Designing a minibinder against a nucleotidyltransferase domain-containing protein

How can one small protein cover an oily patch and also satisfy the charges around it? This site on a nucleotidyltransferase domain-containing protein poses that problem: a helix displays phenylalanine and valine side chains, while a nearby loop and strand carry aspartates, which are costly to remove from water without polar partners.

Target sequence: MEELSSLNIDNKTKNDITNIVEELRQYPYVHAVILFGSYAKGRIKPISDIDICVITDKDITFEQKVAIVGLASDKLDISIFGELPLPIQFRVFREGKILFNRDWLTLHRIRIETVREYLDFLPIIERYINREFPKNHHDPIRQSKDH

Starting binder sequence: SSEELMATFREQLARIEEMAASPENYEDSRLSTYRYAQRLNRERRGELSPAQRAEVRQILAEMKEAMLAYARRQQ

Predicted complex (target, then binder):
Amino acid sequence: MEELSSLNIDNKTKNDITNIVEELRQYPYVHAVILFGSYAKGRIKPISDIDICVITDKDITFEQKVAIVGLASDKLDISIFGELPLPIQFRVFREGKILFNRDWLTLHRIRIETVREYLDFLPIIERYINREFPKNHHDPIRQSKDH
Amino acid sequence: SSEELMATFREQLARIEEMAASPENYEDSRLSTYRYAQRLNRERRGELSPAQRAEVRQILAEMKEAMLAYARRQQ
């Protein structure tokens, strides 16, 4: 994975990520593996940050979910794309580094759907926020009561 | 303390094992419990001795196996 070699990440962590990706590519229901969060940005990892995001078929089984998240290490968290909140899904595509992609057309379709859903979501939140007050961050609705 | 942390891990395993025996579908709760234990290990393993860390690895493995065994019974 040439993209890993260009990031400011220690060799042990790069090796762990490589091993996780090589396992995940063997699962036919896995469409993509995306490095996200602090490691994707080359920063010191904050506690509880999402590290690896796995894009899968829509309705994978419980056993398949366990197989994916069970690859997490002592230092690396693994999350399933479809289980993330929509704003985080959008950020995964904007900020993430693609480590594996099985089929470009499938990934592109998922990205377009995510962007469309997020853009549909923004006017609803902005309308609510503009009616209530000014705001600041991750979920604008939660800051609506600051007066 | 490290002993309270180990008790927490053992409790999470017991919860998964209880849910695996239940007639109700607890898939989301089992996965959430497992992911909580994974996060606890990532964030707090520095508070544990090498022997305790080895026990946590075994507990996480048992959680995974309990969830997989339940999934196989449902099919």
């Amino acid at each position: 994975m040439e993209e890993l070699s260009s990031l400011n990440i220690d060799n042990k962590t790069k090796n762990d990520i490589t091993n996780i990706v090589e396992e995940l590519r063997q699962y036919p229901y896995v469409h993509a593996v995306i490095l996200f969060g602090s490691y994707a940005k080359g920063r010191i990892k904050p506690i509880s940050d999402i590290d690896i995001c796995v894009i899968t078929d829509k309705d994978i089984t419980f056993e398949q979910k366990v197989a994916i998240v069970g690859l997490a290490s002592d230092k690396l968290d693994i999350s399933i794309f479809g289980e993330l909140p929509l704003p985080i899904q959008f950020r995964v595509f904007r900020e993430g580094k693609i480590l594996f992609n099985r089929d470009w057309l499938t990934l592109h379709r998922i990205r377009i759907e995510t962007v469309r859903e997020y853009l549909d979501f923004l006017p609803i939140i902005e309308r609510y926020i503009n009616r209530e007050f000014p705001k600041n961050h991750h979920d604008p609705i939660r800051q609506s009561k600051d007066h | 303390s490290s002993e309270e942390l180990m008790a927490t891990f053992r409790e999470q395993l017991a919860r998964i094992e209880e849910m695996a025996a239940s007639p109700e579908n607890y898939e989301d709760s089992r996965l959430s419990t497992y992911r909580y234990a994974q996060r606890l290990n990532r964030e707090r393993r520095g508070e544990l001795s090498p022997a305790q860390r080895a026990e946590v690895r075994q507990i996480l493995a048992e959680m995974k196996e309990a969830m997989l065994a339940y999934a196989r019974r449902q099919q």

All structures and outcomes here are computed predictions about the binding interface, not measurements. Each mutant carries one replacement in the binder and is compared with the parent sequence, meaning the best design so far.

Problem 1. Binder L31, in helix 2, rests against target K65. What follows from L to A at position 31? Solution. Predicted binding is greatly reduced, and the mutant has no reliable placement on the target. Alanine is probably too small to fill the space that leucine occupies.

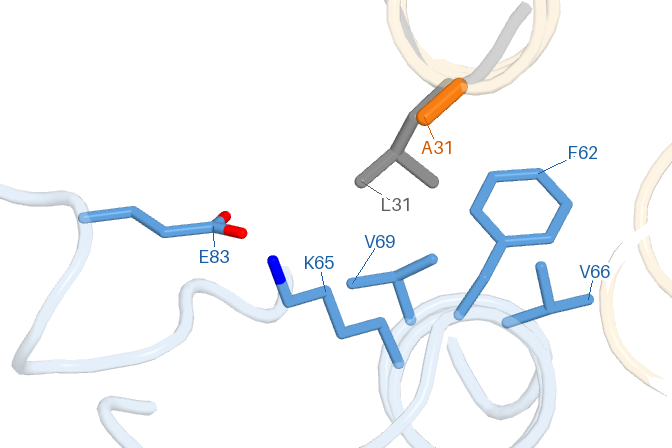
L to A at position 31, overlaid on the parent pose, with the old side chain gray, the new one orange, and target F62, K65, V66, V69 and E83 blue. These views use one predicted model apiece and draw its polar contacts as dashes; the description keeps to bonds found in a majority of the models.

Problem 2. How does L to R at position 31 affect the same contact with target K65? Solution. The modelled interaction gets much weaker, leaving no trustworthy contacts to inspect. Arginine has ample length, but likely brings an unwelcome positive charge beside a lysine and a nonpolar surface.

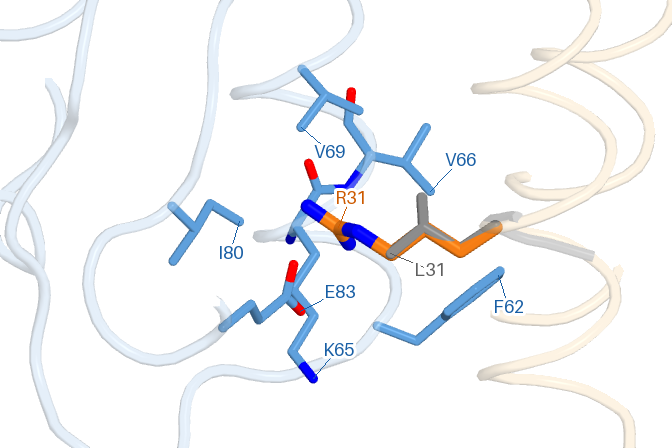
L to R at position 31, overlaid on the parent pose near target F62, K65, V69 and E83.

Problem 3. Binder M67, in helix 3, lies against target F62 and V66. What does M to V at position 67 do? Solution. This mutant comes out far behind in the prediction, with its docking uncertain. Valine is also nonpolar, but its short, branched side chain may not reach the target.

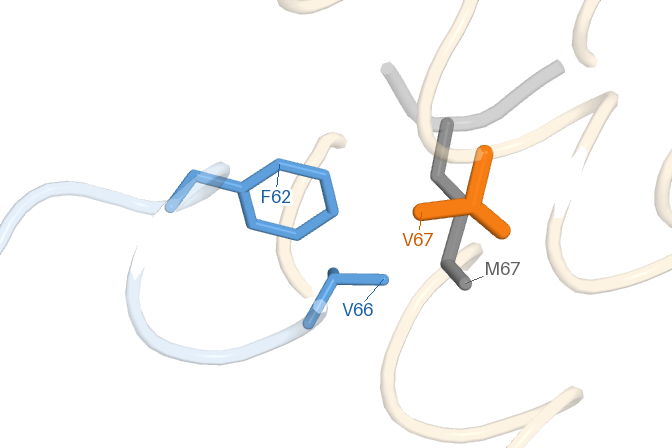
M to V at position 67, with target F62 and V66.

Problem 4. M to F at position 67 puts a ring where methionine meets target F62 and V66. How does it fare? Solution. The predicted effect is strongly negative, and no dependable complex emerges. A rigid ring may be unable to follow a contour that flexible methionine fits.

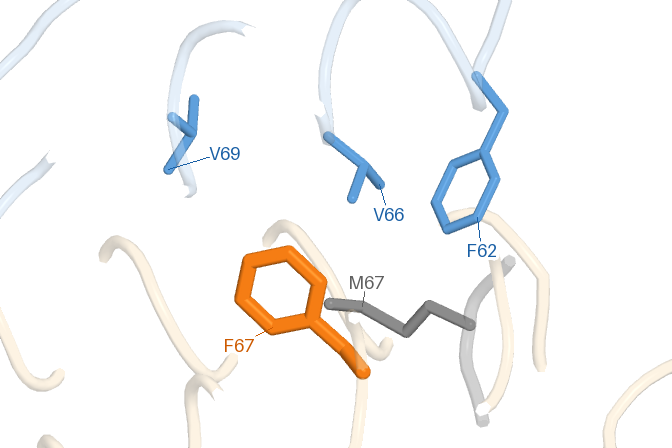
M to F at position 67, with target F62, V66 and V69.

Problem 5. What happens with M to W at position 67, again at the contact with target F62 and V66? Solution. Tryptophan is predicted to destabilize the complex severely, and the binding geometry is unresolved. Since smaller and larger nonpolar residues both lose, methionine's slender, adaptable shape seems to matter more than oiliness alone.

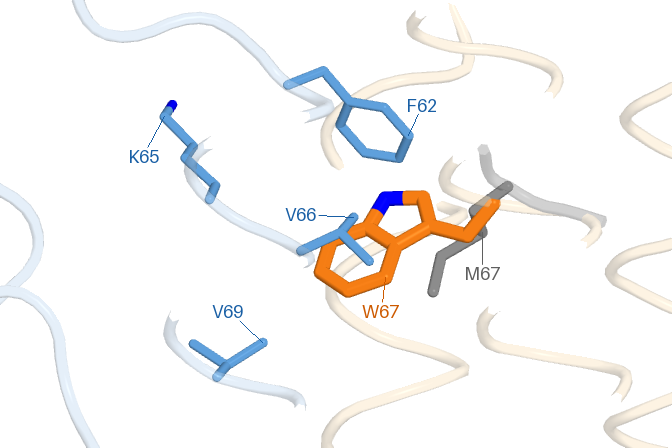
M to W at position 67, overlaid on the parent pose near target F62, K65, V66 and V69.

Problem 6. Binder R42, in helix 2, touches target D74, K75 and D77, forming a salt bridge with D77. What is the effect of R to Y at position 42? Solution. Predicted binding is sharply reduced, with no credible docked arrangement. Neutral tyrosine cannot keep the salt bridge, which is a likely cause.

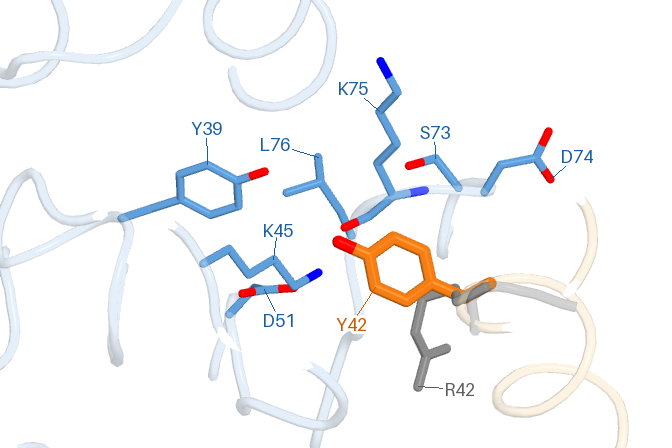
R to Y at position 42, overlaid on the parent pose near target S73, D74, K75 and L76.

Problem 7. Binder K64, in helix 3, leans on target V66. How does K to M at position 64 compare? Solution. It falls far behind in the prediction, and its position on the target is unclear. The valine contact alone does not explain this, since methionine should suit it; lysine's charged tip may matter.

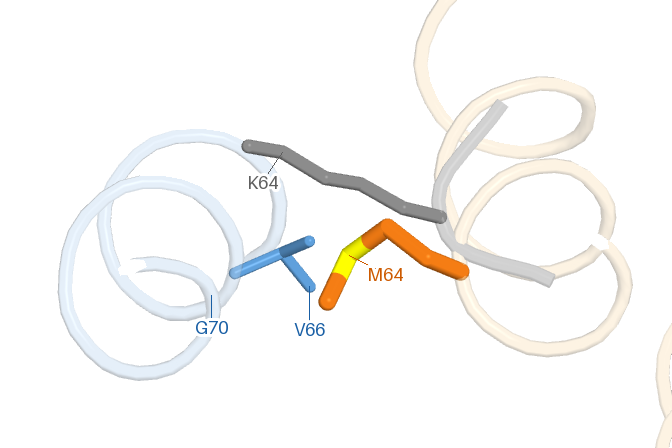
K to M at position 64, with target V66 and G70.

Problem 8. R to E at position 42 reverses the charge paired with target D77. What is the result? Solution. The modelled interaction becomes far weaker, and the binder cannot be placed with assurance. Target D74 and D77 probably repel glutamate. Together with the tyrosine mutant, this suggests a need for positive charge here.

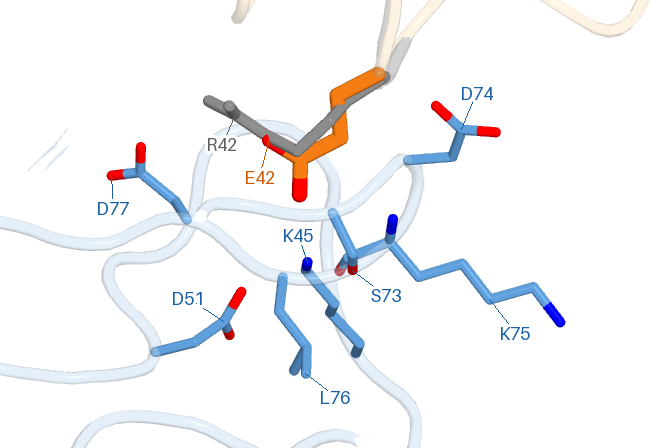
R to E at position 42, overlaid on the parent pose near target D51, D74, K75 and D77.

Problem 9. Binder E43, in helix 2, has no consistent partner on the target. What does E to R at position 43 do? Solution. Predicted binding is essentially unchanged, so the starting design remains the parent sequence. R43 also finds no lasting contact, which probably explains the tolerance. Binder R42 gains a salt bridge with target D49, without evident benefit.

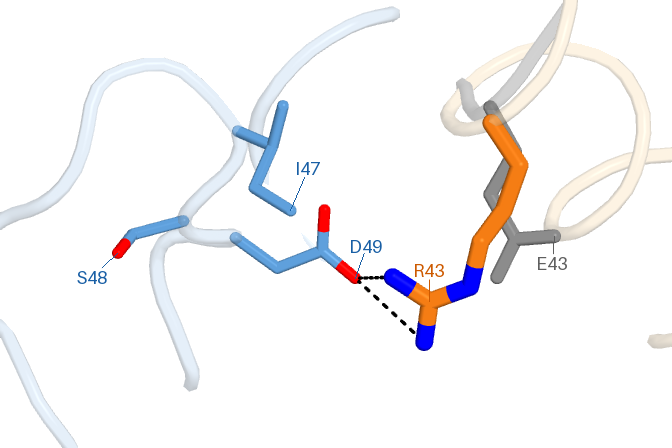
E to R at position 43, with target I47, S48 and D49.

Problem 10. Binder R35, in helix 2, touches target V69, forms a salt bridge with D77, and hydrogen-bonds to S79 and the I78 backbone. What follows from R to L at position 35? Solution. The predicted effect is negative and large, with no convincing binding mode. Leucine might still meet the valine, but it cannot supply the polar bonds that seem to anchor the binder to this strand.

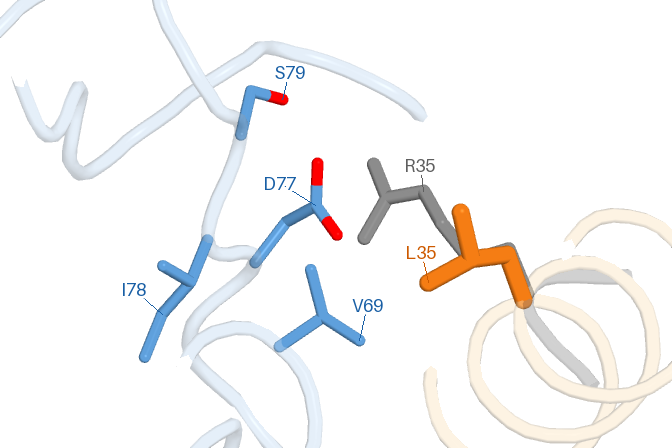
R to L at position 35, overlaid on the parent pose near target V69, D77, I78 and S79.

Problem 11. L to F at position 31 puts a ring where leucine meets target K65. How does it fare? Solution. Predicted binding is improved, and this mutant becomes the parent sequence. F31 keeps target K65 and also reaches F62, V66 and V69, so the broad ring probably covers the nonpolar patch more fully. Elsewhere, binder K64 gains a hydrogen bond to the target G70 backbone, while binder R35 loses its bond to target S79.

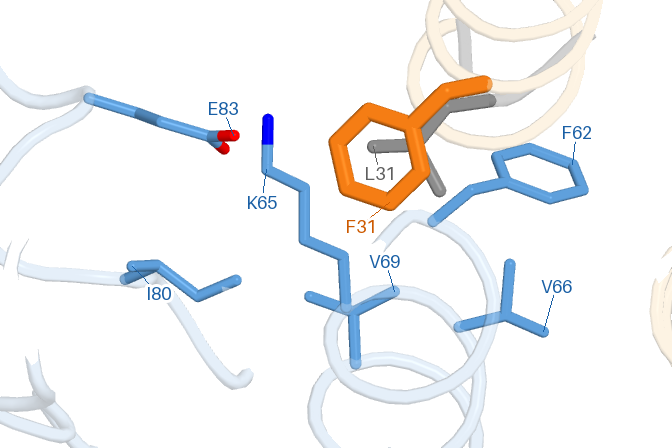
L to F at position 31, with target F62, K65, V66, V69, I80 and E83.

Problem 12. Binder R30, in helix 2, touches target F62 in the starting design but has no persistent contact in the current parent sequence. What does R to M at position 30 do? Solution. The modelled interaction gets stronger, and M30 joins F31 in the parent sequence. Methionine settles against target F62, plausibly because an uncharged, flexible chain suits that aromatic surface.

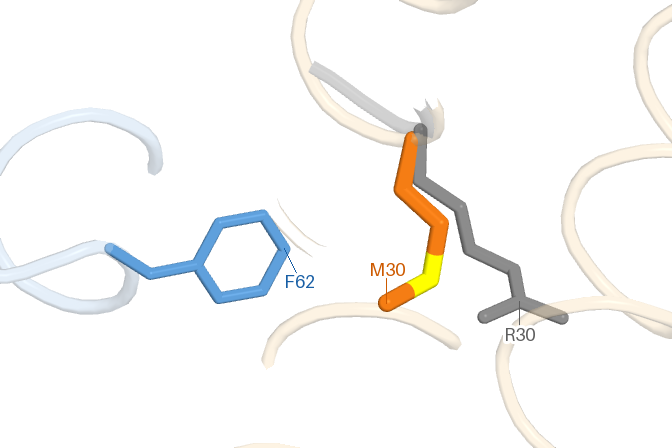
R to M at position 30, with target F62.

Problem 13. Binder K64 now touches target G70 and hydrogen-bonds to its backbone. What happens with K to N at position 64? Solution. The replacement is predicted to destabilize the complex greatly, leaving its arrangement in doubt. Asparagine can donate a hydrogen bond but is short, whereas the earlier methionine is long but has no donor. The position may need both reach and a polar or charged tip.

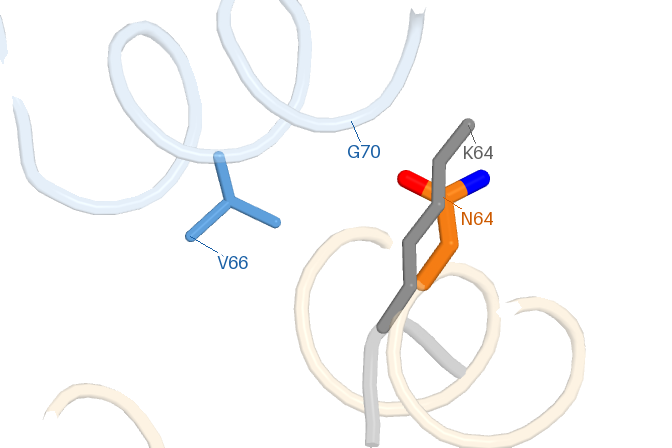
K to N at position 64, overlaid on the parent pose near target V66 and G70.

Problem 14. Binder E27, in helix 2, sits against target F62. How does E to H at position 27 compare? Solution. The mutant comes out well behind in the prediction, a large loss with no reliable docking. The contacts offer no clear explanation, as histidine could in principle lie against an aromatic ring too.

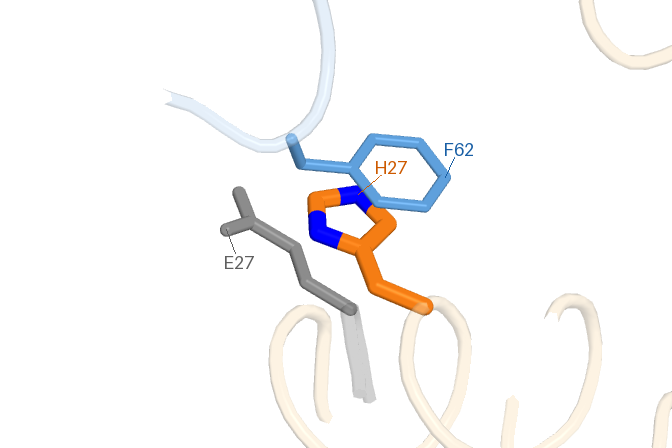
E to H at position 27, with target F62.

Problem 15. Binder N41, in helix 2, hydrogen-bonds to target D74. What is the effect of N to Y at position 41? Solution. The predicted effect is about neutral, and the replacement is not kept. Y41 hydrogen-bonds to target D74 and also rests on it, while binder R45 gains a bond to that residue's backbone. Tyrosine seems to fill asparagine's role, with the extra contacts adding little.

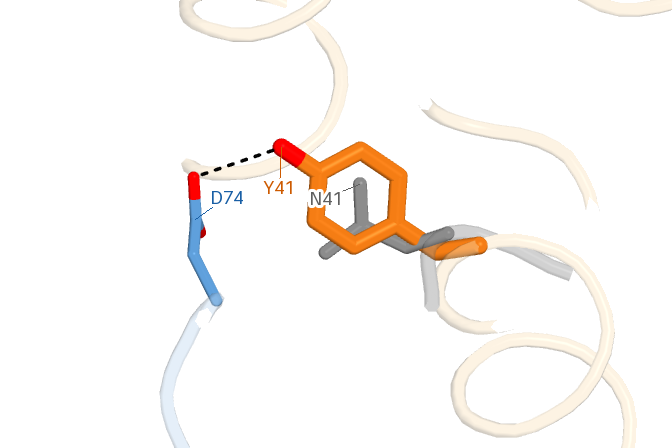
N to Y at position 41, with target D74.

Problem 16. Binder Q75, in the terminal loop, hydrogen-bonds to target E63. What follows from Q to E at position 75? Solution. Predicted binding stays about the same, and the parent sequence is retained. E75 lies close to the like charge of target E63, which a mobile, water-exposed chain end may tolerate. Binder R45 exchanges its salt bridge with target D74 for one with D49 and gains a hydrogen bond to the D74 backbone.

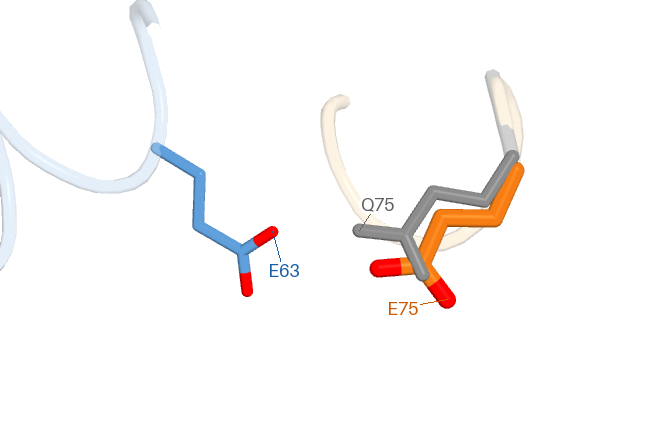
Q to E at position 75, with target E63.

The best design carries L to F at position 31 and R to M at position 30. It comes out far ahead of the start in the prediction, with a confidently modelled interface.

Final binder sequence: SSEELMATFREQLARIEEMAASPENYEDSMFSTYRYAQRLNRERRGELSPAQRAEVRQILAEMKEAMLAYARRQQ

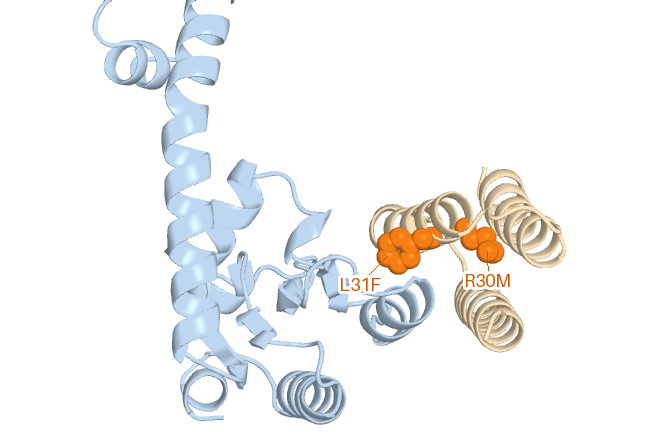
The whole final complex, with the target pale blue, the binder pale orange, and side chains that differ from the start as orange spheres.

On this target, the predictions favor closely fitted nonpolar side chains over the patch formed by F62, V66 and V69: phenylalanine at binder position 31 and methionine at 30 and 67. Binder Y34 and L68 also cover this patch, though neither is varied. Shape appears to matter locally, since phenylalanine improves predicted binding at 31 and greatly reduces it at 67.

Around the patch, the predictions favor long, positively charged side chains: binder R35 and R42 paired with target D77, and binder K64 reaching the target G70 backbone. They argue against a small or positive residue at 31, a branched or aromatic one at 67, loss of the basic side chains at 35, 42 or 64, and histidine in place of binder E27. Binder positions 41, 43 and 75 tolerate the replacements tried, but show no predicted gain from them.